Researcher: The target is a bacterial tRNA (guanine(46)-N(7))-methyltransferase, and the binder is a 90-residue minibinder.

Target sequence: MPRPRVHKKHMRNVAGYPGEILVAAEGMRDLRGRWQTLFPAADRLWLEVGCGRGAFLAGLLDKDPRAALLGLEIRPDRCVTARNKLLQANGAGRFRVLHTFAELLPLIFGCGELERIHLNFPDPWPCSPDRSKRLFGPRFLPIYQHLLAPGGELWFKTDDPGAWREFMARRPQALVLLDSGEDLSRSPLFHDNVETEFERLFLSKGQRIHFARVRREIHLPHDTRWP

Starting binder, the first parent sequence: MKKKEIADLLFKDLLYYVDAKMAERGDDGYFTDEDFREFDENFDFDELLEDYDEEARDVFREFQSAMKKAKTKDEFMDYFFDFIYKLYEE

The two are predicted to dock like this:
């Protein structure tokens, strides 16, 4: 009987919370196209890519009770903190935290399965060798387009003007720009904004929040890069 | 062993390696290029070969060969996920 290979026994805090934290691709692959079945009271799925310690998702619980909340996070300690924060915010039964890499998103979710994707203050990775890590860059933008439902939206905010400019320059044609700017506090969207931990820090330093809100076109050819 | 089960194993090994490094570094630590290089260099191929049939061993050898082509961390990640996706397609 084959045994899975396991590095040193650093099995994580995340393993203790299987009802709220899902790990790797195992089991998540079987949910592809079926995530809605975990959330009978919801009729739409919203994902935060890089959910950190969960402050944004916790604030998002009150914005739409019909939305199920999914947070992707590669740091296991942040996954546990996010889970605890969401439970403390009365989120039981309304969320899952996904401990995995963003590169696996097309294996985890079906084409068009997400109605909303949030990208909040992603790491800017300004140096050229780290370009492929940019969650707002050409590696990931086509993935978000693939996962968004027809008419679904991606909401992006950042304090980094270079990241914002790259997003705006690299935005696929099928992600139609609905609104954007270099100062979210001066946008009609400010009243719907859910503040993050990083956002409070940046605003306390007088920094402006750059943003973009895009919508996936209704009719797109299937992207053959993913099943 | 089926190819999708091999893909799950390879991906889980990478993720567990990441978890171990984060446990060593605490909340504020980050993954580095050296971390992925170390993962590739310390892949325990002998254990995998002993426990698996010849078809699975061929897949692991193909994986090792594909990863040796990577010269940078970005190439390693690209090749790793490309390989994983191919296994899941079958």
């Amino acid at each position: 009987m084959p045994r899975p290979r396991v590095h040193k026994k650093h099995m994580r805090n995340v393993a203790g919370y299987p009802g709220e934290i899902l790990v790797a691709a195992e089991g998540m692959r079987d949910l592809r196209g079926r995530w809605q079945t975990l959330f009978p009271a919801a009729d739409r799925l919203w994902l935060e890519v890089g959910c950190g310690r969960g402050a944004f998702l916790a604030g998002l619980l009150d914005k739409d009770p019909r939305a199920a909340l999914l947070g992707l996070e590669i740091r296991p300690d942040r996954c546990v903190t996010a889970r605890n924060k969401l439970l403390q915010a009365n989120g039981a039964g309304r969320f899952r935290v996904l401990h995995t890499f963003a590169e696996l998103l097309p294996l985890i979710f079906g084409c068009g399965e997400l109605e909303r994707i949030h990208l909040n203050f992603p790491d800017p990775w300004p140096c050229s060798p780290d370009r492929s890590k940019r969650l707002f860059g050409p590696r990931f933008l086509p993935i978000y387009q693939h996962l968004l439902a027809p008419g679904g939206e991606l909401w992006f905010k950042t304090d980094d003007p270079g990241a914002w400019r790259e997003f705006m320059a690299r935005r696929p044609q099928a992600l139609v720009l609905l609104d954007s700017g270099e100062d979210l506090s001066r946008s009609p969207l400010f009243h719907d904004n859910v503040e993050t931990e990083f956002e409070r820090l940046f605003l306390s330093k007088g920094q402006r929040i750059h943003f973009a809100r895009v919508r996936r076109e209704i009719h797109l050819p299937h992207d053959t890069r993913w099943p | 062993m089926k190819k999708k089960e091999i893909a799950d194993l390879l991906f889980k090994d990478l993720l567990y390696y990441v978890d171990a490094k984060m446990a060593e570094r605490g909340d504020d630590g980050y993954f580095t290029d050296e971390d992925f290089r170390e993962f590739d260099e310390n892949f325990d191929f002998d254990e995998l070969l002993e426990d698996y049939d010849e078809e699975a061993r061929d897949v692991f050898r193909e994986f090792q060969s594909a990863m040796k082509k990577a010269k940078t961390k970005d190439e390693f990640m690209d090749y790793f996920f490309d390989f994983i996706y191919k296994l899941y397609e079958e």

Modeller: Every structure and every effect discussed here is computed: each verdict rests on how a structure prediction model judges the interface, not on an assay.

Researcher: Take tyrosine 85 to leucine, in the binder's helix 5. Is this variant predicted to strengthen or weaken binding to the target?

Modeller: Predicted to weaken it, so the parent sequence stays as it was. In the parent, the side chain of Tyr85 hydrogen-bonds to the backbone of the target's Glu103, and its ring packs against the target's Pro106, Leu107 and Trp226. Leu85 can't be placed with any confidence. A likely reason is that leucine is greasy enough for this patch but has neither the hydroxyl for the hydrogen bond nor an aromatic ring.

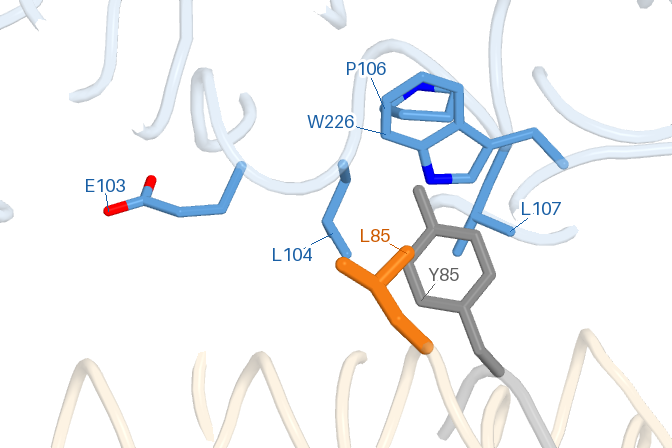
Tyrosine 85 to leucine, with the old side chain in gray, the new one in orange and the target's Glu103, Leu104, Pro106, Leu107 and Trp226 in blue. Each close-up shows one of several predicted models, with close polar atoms joined by dashes; the text follows the consensus of the predictions, so the two can differ.

Researcher: Next, leucine 48 to glutamate, in helix 3. Up, down or flat: how does it affect binding?

Modeller: Flat, by the prediction, and the edit is not carried forward. Leu48 rests against the target's Arg5. Glu48 still touches Arg5 and adds contact with the target's Pro4. Opposite charges might be expected to help here, but no salt bridge is modelled, which may be why nothing is gained.

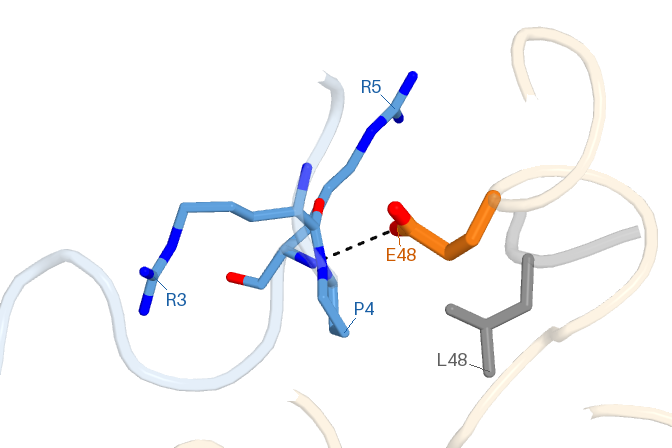
Leucine 48 to glutamate, beside the target's Arg3, Pro4 and Arg5.

Researcher: Now a design with two edits: alanine 20 to glutamate in helix 1, and phenylalanine 36 to alanine in helix 2. Does it enhance binding of the binder to the target?

Modeller: Yes, it is predicted to enhance binding, and both edits enter the parent sequence. Ala20 only packs against the target's His10, whereas Glu20 forms a salt bridge with the target's Lys8. Position 36 has no steady target contact before or after.

The binder also shifts in its modelled pose. Asp13 now packs on the target's Pro4 and its side chain hydrogen-bonds to the backbone of Arg5, while Tyr16 gains contact with Arg5. Asp74 loses its packing on the target's Ser132. The new charge pairing is a plausible contributor, but the edits came together and can't be credited separately.

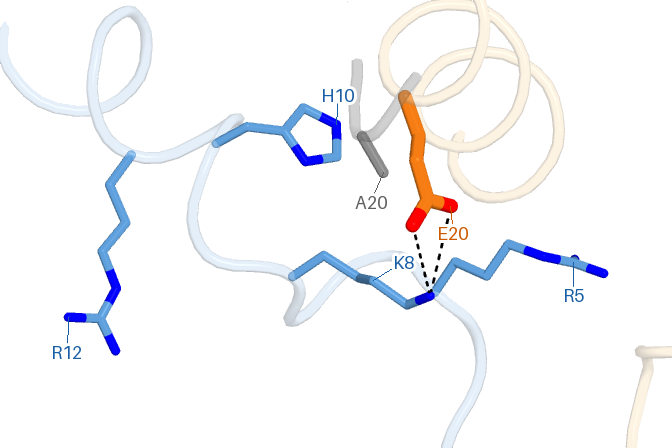
Alanine 20 to glutamate, near the target's Arg5, Lys8, His10 and Arg12.

Researcher: Two more together: tyrosine 52 to isoleucine, in a loop, and phenylalanine 81 to tyrosine, in helix 5. How does binding shift, if at all?

Modeller: It is predicted to shift downward, and by a lot. Neither edit is kept. Tyr52 packs on the target's Pro2, and Ile52 has no steady contact. Phe81 sits against the target's Phe101, Glu103 and Leu104. Tyr81 instead hydrogen-bonds to the backbone of Glu103 and packs on Pro106, Leu107 and Trp226, much as Tyr85 does in the starting design.

Those contacts look respectable, but they belong to a different pose, so they don't by themselves explain the drop. Nor can it be pinned on either edit.

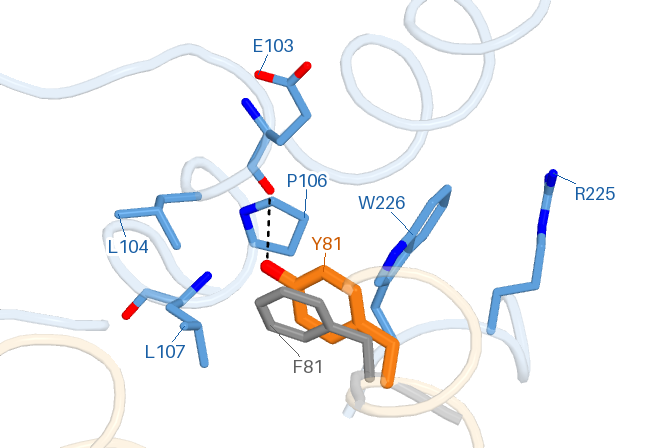
Phenylalanine 81 to tyrosine, with the old binder laid onto the new pose and the target's Glu103, Leu104, Pro106, Leu107, Arg225 and Trp226 shown.

Researcher: Asparagine 42 to leucine, in helix 2. Is it predicted to strengthen or weaken binding?

Modeller: Predicted to weaken it, strongly, so asparagine stays. Asn42 makes only marginal contact with the target's Arg5, while Leu42 packs on the target's Arg3. Elsewhere, Tyr85 gains packing on Trp226 and Asp13 loses Pro4. Two close approaches of like charge also disappear: Lys4 near the target's Arg29, and Asp8 near the target's Glu26.

Leucine offers nothing polar to an arginine, but these contacts don't account for so large a fall.

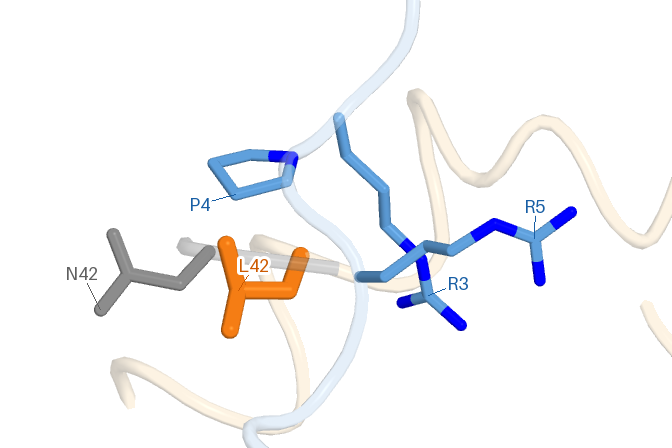
Asparagine 42 to leucine, by the target's Arg3, Pro4 and Arg5.

Researcher: Methionine 22 to glutamine, towards the end of helix 1. Up, down or flat?

Modeller: Down, by the prediction, and methionine remains. Met22 packs on the target's Ile74 and Arg75; Gln22 keeps only Arg75. Further along the interface, Asp13 loses its packing on Pro4 and its side-chain hydrogen bond to the backbone of Arg5, and Tyr16 loses Arg5. Asp44 picks up contact with the target's Pro2. The loss of polar contact around Arg5 may matter as much as the change at position 22 itself.

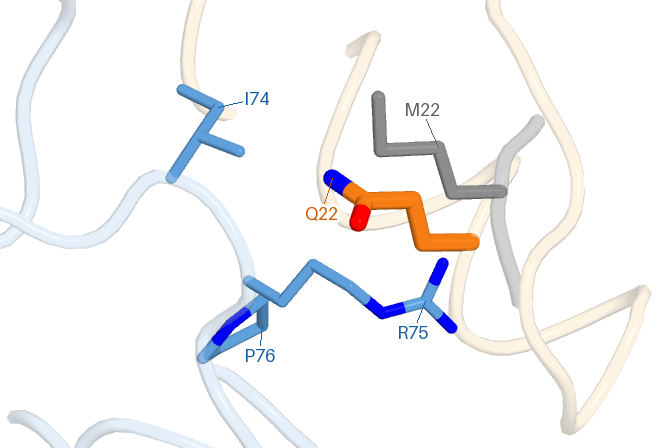
Methionine 22 to glutamine, facing the target's Ile74, Arg75 and Pro76.

Researcher: A design with four edits in helix 1: lysine 12 to arginine, aspartate 13 to leucine, tyrosine 16 to leucine and tyrosine 17 to phenylalanine. Does it enhance binding?

Modeller: No, it is predicted to reduce binding, and none of the four is kept. Arg12 preserves the salt bridge Lys12 makes with the target's Glu26, but loses packing on Val6, Ala24 and Glu26. Asp13 packs on the target's Pro4 and Arg5, and its side chain both pairs with Arg5's charge and hydrogen-bonds to its backbone; Leu13 has no steady contact.

Leu16 keeps Val6 and Met11 but not Arg5. Tyr17 packs on Arg5, while Phe17 only grazes Val6. Glu47 switches its salt bridge from the target's Arg3 to Arg5, Asp19 gains a hydrogen bond to His99, and Tyr85 gains Trp226. Trading a negative charge for leucine beside Arg5 is a reasonable suspect, though the four edits can't be separated.

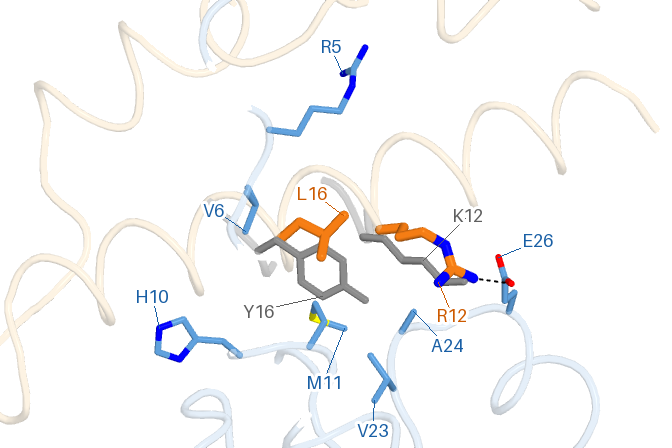
Tyrosine 16 to leucine and lysine 12 to arginine, among the target's Arg5, Val6, His10, Met11, Val23, Ala24 and Glu26.

Researcher: Another four in helix 1: aspartate 8 to glutamate, phenylalanine 11 to isoleucine, aspartate 19 to alanine and glutamate 20 to histidine. How does binding shift, if at all?

Modeller: It is predicted to shift upward, by a large margin, and all four edits join the parent sequence. Asp8 has a salt bridge with the target's Arg29. Glu8 gives that up, but its side chain hydrogen-bonds to the backbone of the target's Ala25 and Glu26. Both residues sit close to Glu26's like charge.

Ile11 keeps Ala24, Phe101 and Leu104 on the target, losing only Thr100. Asp19 hydrogen-bonds to His10 and packs on His10, Met11 and Pro76; Ala19 retains just Pro76. Glu20's salt bridge with Lys8 goes, and His20 has no steady contact.

The pose shifts too: Leu15 gains Thr100 and Asp74 gains Ser132, while Lys12 loses its salt bridge with Glu26, Asp13 loses Pro4, and Lys4 moves away from Arg29. Glutamate's extra length may be what lets it reach the backbone at Ala25 and Glu26, but the gain belongs to the set.

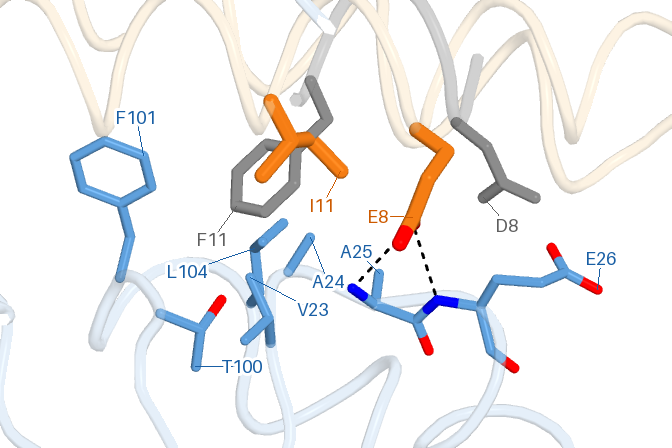
Phenylalanine 11 to isoleucine and aspartate 8 to glutamate, against the target's Val23, Ala24, Ala25, Glu26, Thr100, Phe101 and Leu104.

Researcher: Methionine 22 to glutamine again, this time on the updated parent. Is it predicted to strengthen or weaken binding?

Modeller: Neither; predicted binding stays about the same, and methionine is retained. As before, glutamine keeps Arg75 and loses Ile74. This time Tyr16 gains Val6 and Leu48 gains Pro2, while the backbones of Asp27 and Gly29 lose their hydrogen bonds to Arg75. Since losing Ile74 costs little here, it probably wasn't the whole story in the earlier background either.

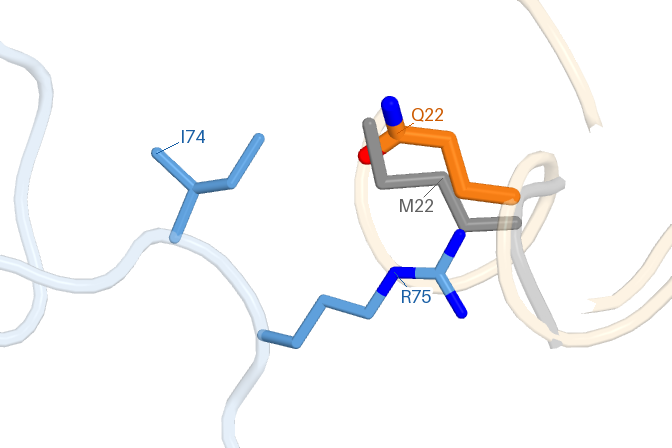
Methionine 22 to glutamine in the updated parent, with the target's Ile74 and Arg75.

Researcher: Leucine 9 to glutamine, in helix 1. Up, down or flat?

Modeller: Flat, by the prediction, and leucine stays. Leu9 has only a marginal contact with the target's Val6, and Gln9 an equally slight one with His7. Tyr85 gains contact with the target's Pro227. With so little touching the target at position 9, a change of polarity there probably has little to act on.

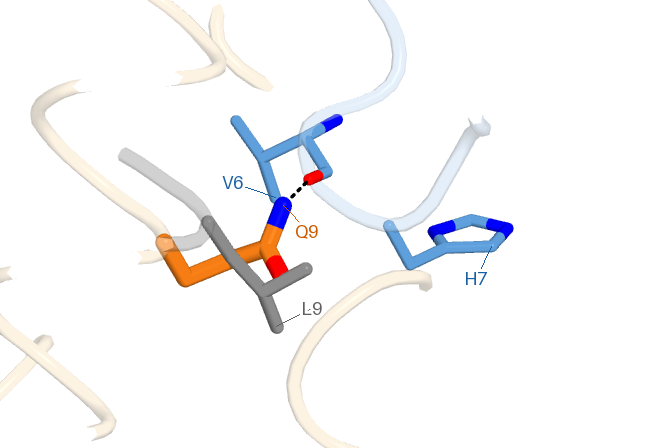
Leucine 9 to glutamine, near the target's Val6 and His7.

Researcher: Tyrosine 16 to aspartate, also in helix 1. Does this variant enhance binding?

Modeller: Yes, it is predicted to enhance binding, and Asp16 is carried forward. Tyr16 packs on the target's His10. Asp16 packs on Lys8 instead, and its side chain hydrogen-bonds to the backbone of His10. Ala19 gains contact with His10 as well. A small, negatively charged side chain plausibly suits a spot beside a lysine better than a bulky ring does, and as a single edit this result belongs to position 16.

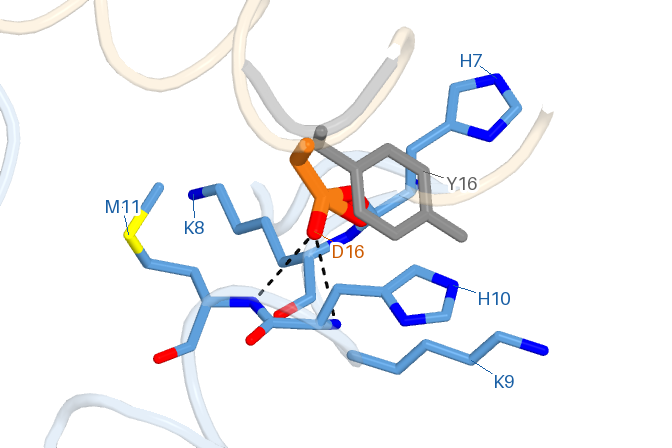
Tyrosine 16 to aspartate, surrounded by the target's His7, Lys8, Lys9, His10 and Met11.

Researcher: Lysine 4 to arginine, near the start of helix 1. How does binding shift, if at all?

Modeller: It isn't predicted to shift noticeably, so lysine stays. Lys4 is only marginally in contact with the target's Arg29. Arg4 packs on Glu26 and forms salt bridges with the target's Glu26 and Asp30. Lys73 also gains a salt bridge with Asp130, while Asp27 loses a backbone hydrogen bond to Arg78. That last loss may offset the added charge pairs.

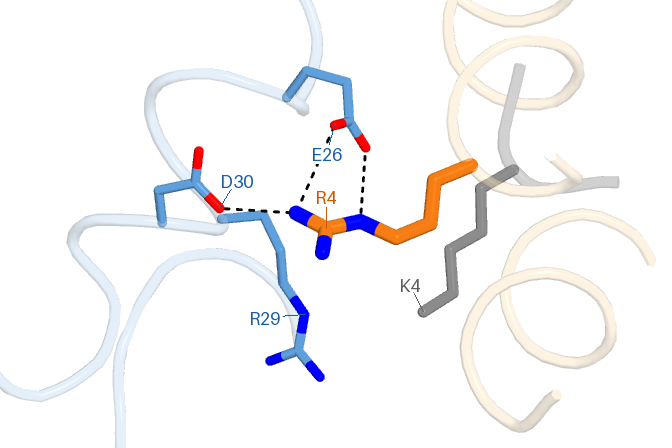
Lysine 4 to arginine, with the target's Glu26, Arg29 and Asp30.

Researcher: Two edits: alanine 19 to asparagine in helix 1, and phenylalanine 43 to methionine in a loop. Is the design predicted to strengthen or weaken binding?

Modeller: Predicted to weaken it severely, and neither edit is kept. Ala19 packs on the target's His10 and Pro76; Asn19 ends up against Val23. Phe43 just grazes Arg5, while Met43 packs on Pro2. The whole pose is different. Asparagine is larger and more polar than alanine, which may not suit the close fit at position 19, but the two edits aren't separated.

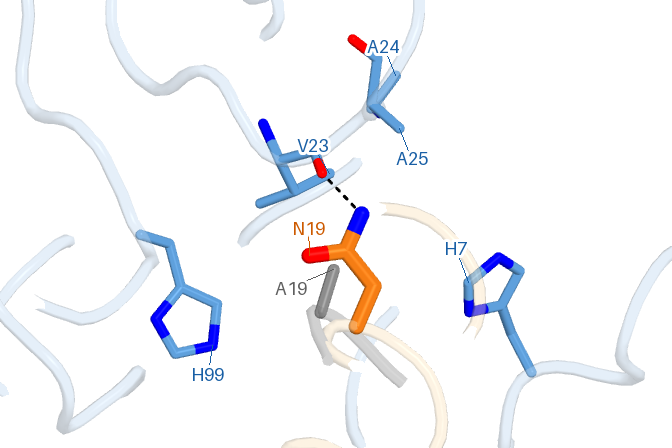
Alanine 19 to asparagine, with the old binder laid onto the new pose and the target's His7, Val23, Ala24, Ala25 and His99 shown.

Researcher: Aspartate 16 to glutamate with alanine 19 to leucine, both in helix 1. Up, down or flat?

Modeller: Down, by the prediction, and the parent sequence is unchanged. Glu16 packs on the target's Lys8 and Met11 but loses the side-chain hydrogen bond to the backbone of His10. Leu19 touches the same residues as Ala19, His10 and Pro76. Elsewhere, Leu15 loses Thr100, Gly26 loses its backbone hydrogen bond to Arg75, and Asp27 loses its salt bridge with Arg53. Both new side chains are larger, so crowding is possible, but the blame can't be divided.

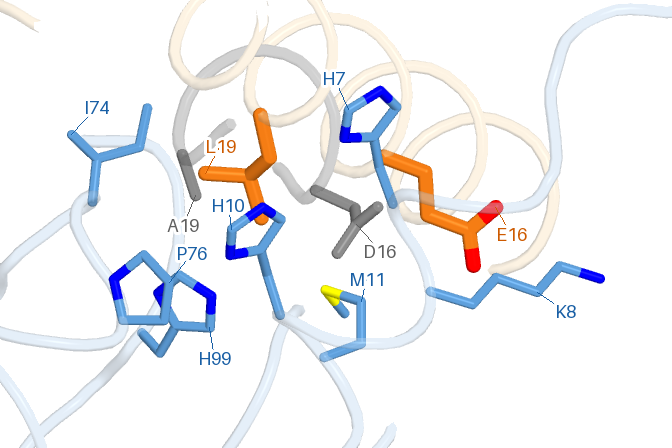
Aspartate 16 to glutamate and alanine 19 to leucine, near the target's His7, Lys8, His10, Met11, Ile74, Pro76 and His99.

Researcher: Glutamate 8 back to aspartate, alone. Does it enhance binding?

Modeller: No, it is predicted to reduce binding, and by a large amount. Glutamate stays. Glu8's side chain hydrogen-bonds to the backbone of Ala25 and Glu26 and packs on both. Asp8 is left with a marginal contact to Arg29, in a different pose. The charge is the same, so the shorter side chain is the likely cause: in this background, it no longer makes those hydrogen bonds.

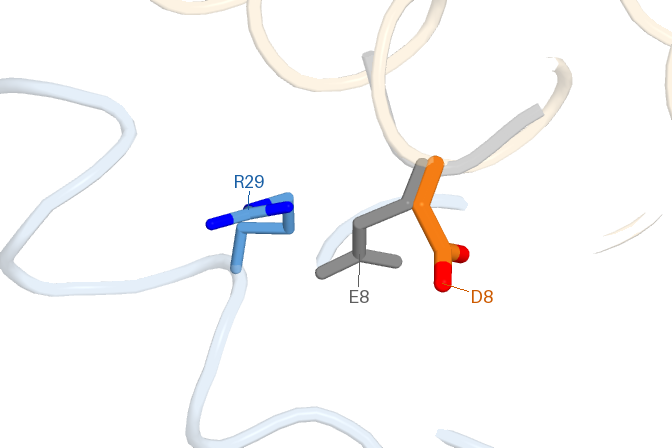
Glutamate 8 to aspartate, with the old binder laid onto the new pose beside the target's Arg29.

Researcher: Alanine 19 to histidine, on its own. How does binding shift, if at all?

Modeller: It is predicted to shift downward, and alanine is kept. His19 still packs on His10 and Pro76 and even adds a hydrogen bond to His10. Meanwhile Asp27 loses a backbone hydrogen bond to Arg78, Asp74 loses contact with Asp130, and Lys73 gains a salt bridge with Asp130 but sits close to Lys133's like charge. The extra bulk at position 19 may disturb the fit by more than one hydrogen bond repays.

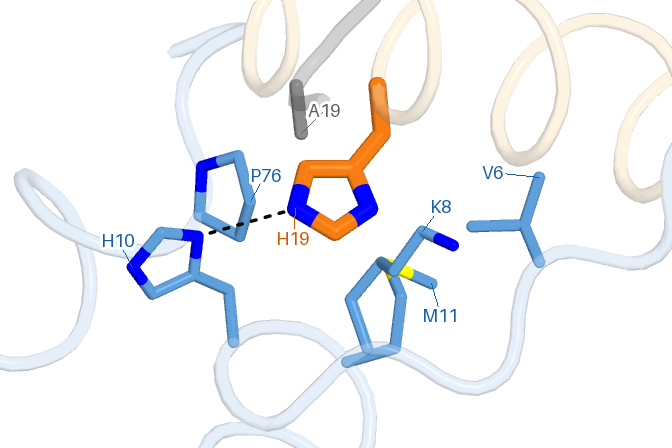
Alanine 19 to histidine, by the target's Val6, Lys8, His10, Met11 and Pro76.

Researcher: Four edits: phenylalanine 31 to valine in a loop, leucine 48 to phenylalanine in helix 3, and phenylalanine 81 to tyrosine with isoleucine 84 to valine in helix 5. Is the design predicted to strengthen or weaken binding?

Modeller: Predicted to weaken it, and badly, so none is kept. In the parent, Phe31 grazes the target's Trp125, Leu48 grazes Arg5, and Ile84 grazes Leu104 and Leu107. Phe81 is the substantial contact, packed on Phe101, Glu103 and Leu104. None of the four replacements can be placed reliably. Adding a polar hydroxyl at Phe81's greasy site is one possible cause, but the group hides which edit matters.

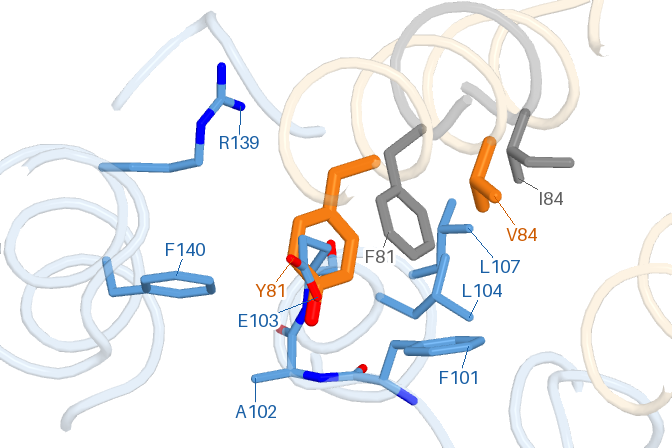
Phenylalanine 81 to tyrosine and isoleucine 84 to valine, laid onto the earlier design's pose with the target's Phe101, Ala102, Glu103, Leu104, Leu107, Arg139 and Phe140.

Researcher: Aspartate 27 to glycine, in the loop after helix 1. Up, down or flat?

Modeller: Down, by the prediction, and far down, so aspartate remains. Its side chain forms salt bridges with the target's Arg53 and Arg78, and its backbone hydrogen-bonds to Arg75 and Arg78. Gly27 only skims Ile74, Arg75, Pro76 and His99, in a different pose. Glycine has no side chain to carry a charge, so it can't answer these arginines.

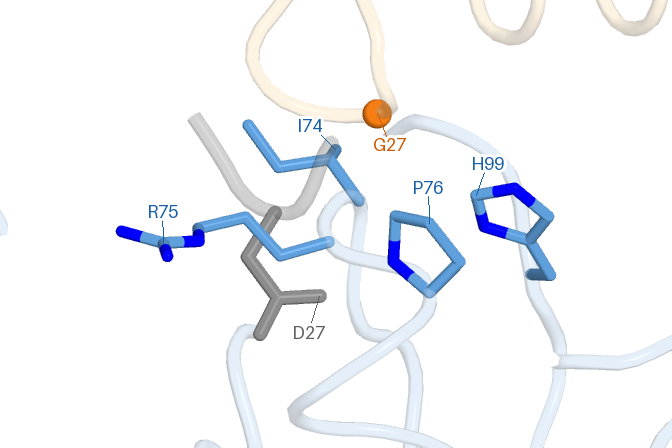
Aspartate 27 to glycine, with the old binder laid onto the new pose near the target's Ile74, Arg75, Pro76 and His99.

Researcher: Which design comes out best overall?

Modeller: The current parent sequence, predicted to bind far better than the starting design. It carries glutamate 8, isoleucine 11, aspartate 16, alanine 19, histidine 20 and alanine 36.

Final binder: MKKKEIAELLIKDLLDYVAHKMAERGDDGYFTDEDAREFDENFDFDELLEDYDEEARDVFREFQSAMKKAKTKDEFMDYFFDFIYKLYEE

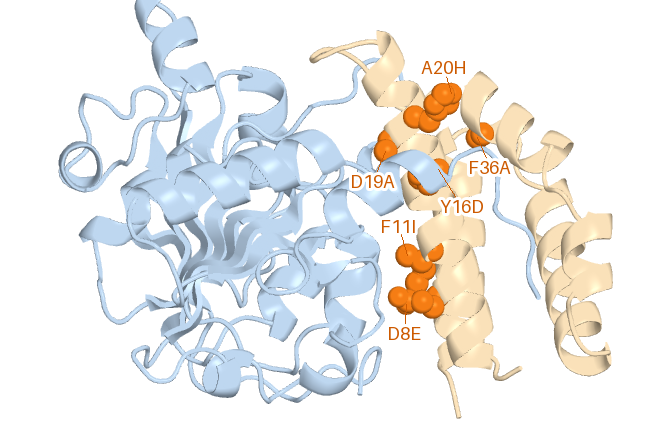
The whole final complex, with the target in pale blue, the binder in pale orange and the side chains that differ from the start as orange spheres.

Researcher: So what does this target want from a binder?

Modeller: The predictions favor a helix 1 with a greasy face and well-placed acids. Leu14, Leu15 and Ile11 pack around the target's Phe101, with Ile11 also reaching Ala24 and Leu104. Position 8 wants glutamate, long enough to hydrogen-bond to the backbone at Ala25 and Glu26; shortening it in the improved background is costly. Position 16 favors aspartate over tyrosine, beside Lys8 and His10. Position 19 favors small alanine: histidine alone is worse, and asparagine and leucine fare badly too, though each came with another edit.

In the loop, Asp27 should keep its negative charge for Arg53 and Arg78. Asp13 plays a similar part at Arg5, although its replacement was tested only within a group. On helix 5, Tyr85 should keep both ring and hydroxyl. Phe81 probably should stay purely greasy, since both designs with tyrosine there do far worse, each alongside other edits.

Positions 4 and 9 tolerate the single edits tested, and position 48 accepts glutamate. Methionine 22 is the safer choice, because glutamine ranges from harmful to neutral depending on background. Leucine at 42 is best avoided, even though the contacts don't show why. More broadly, an added contact isn't reliably a gain: the predictions favor edits that preserve the pose and the existing network over those that add one attractive interaction.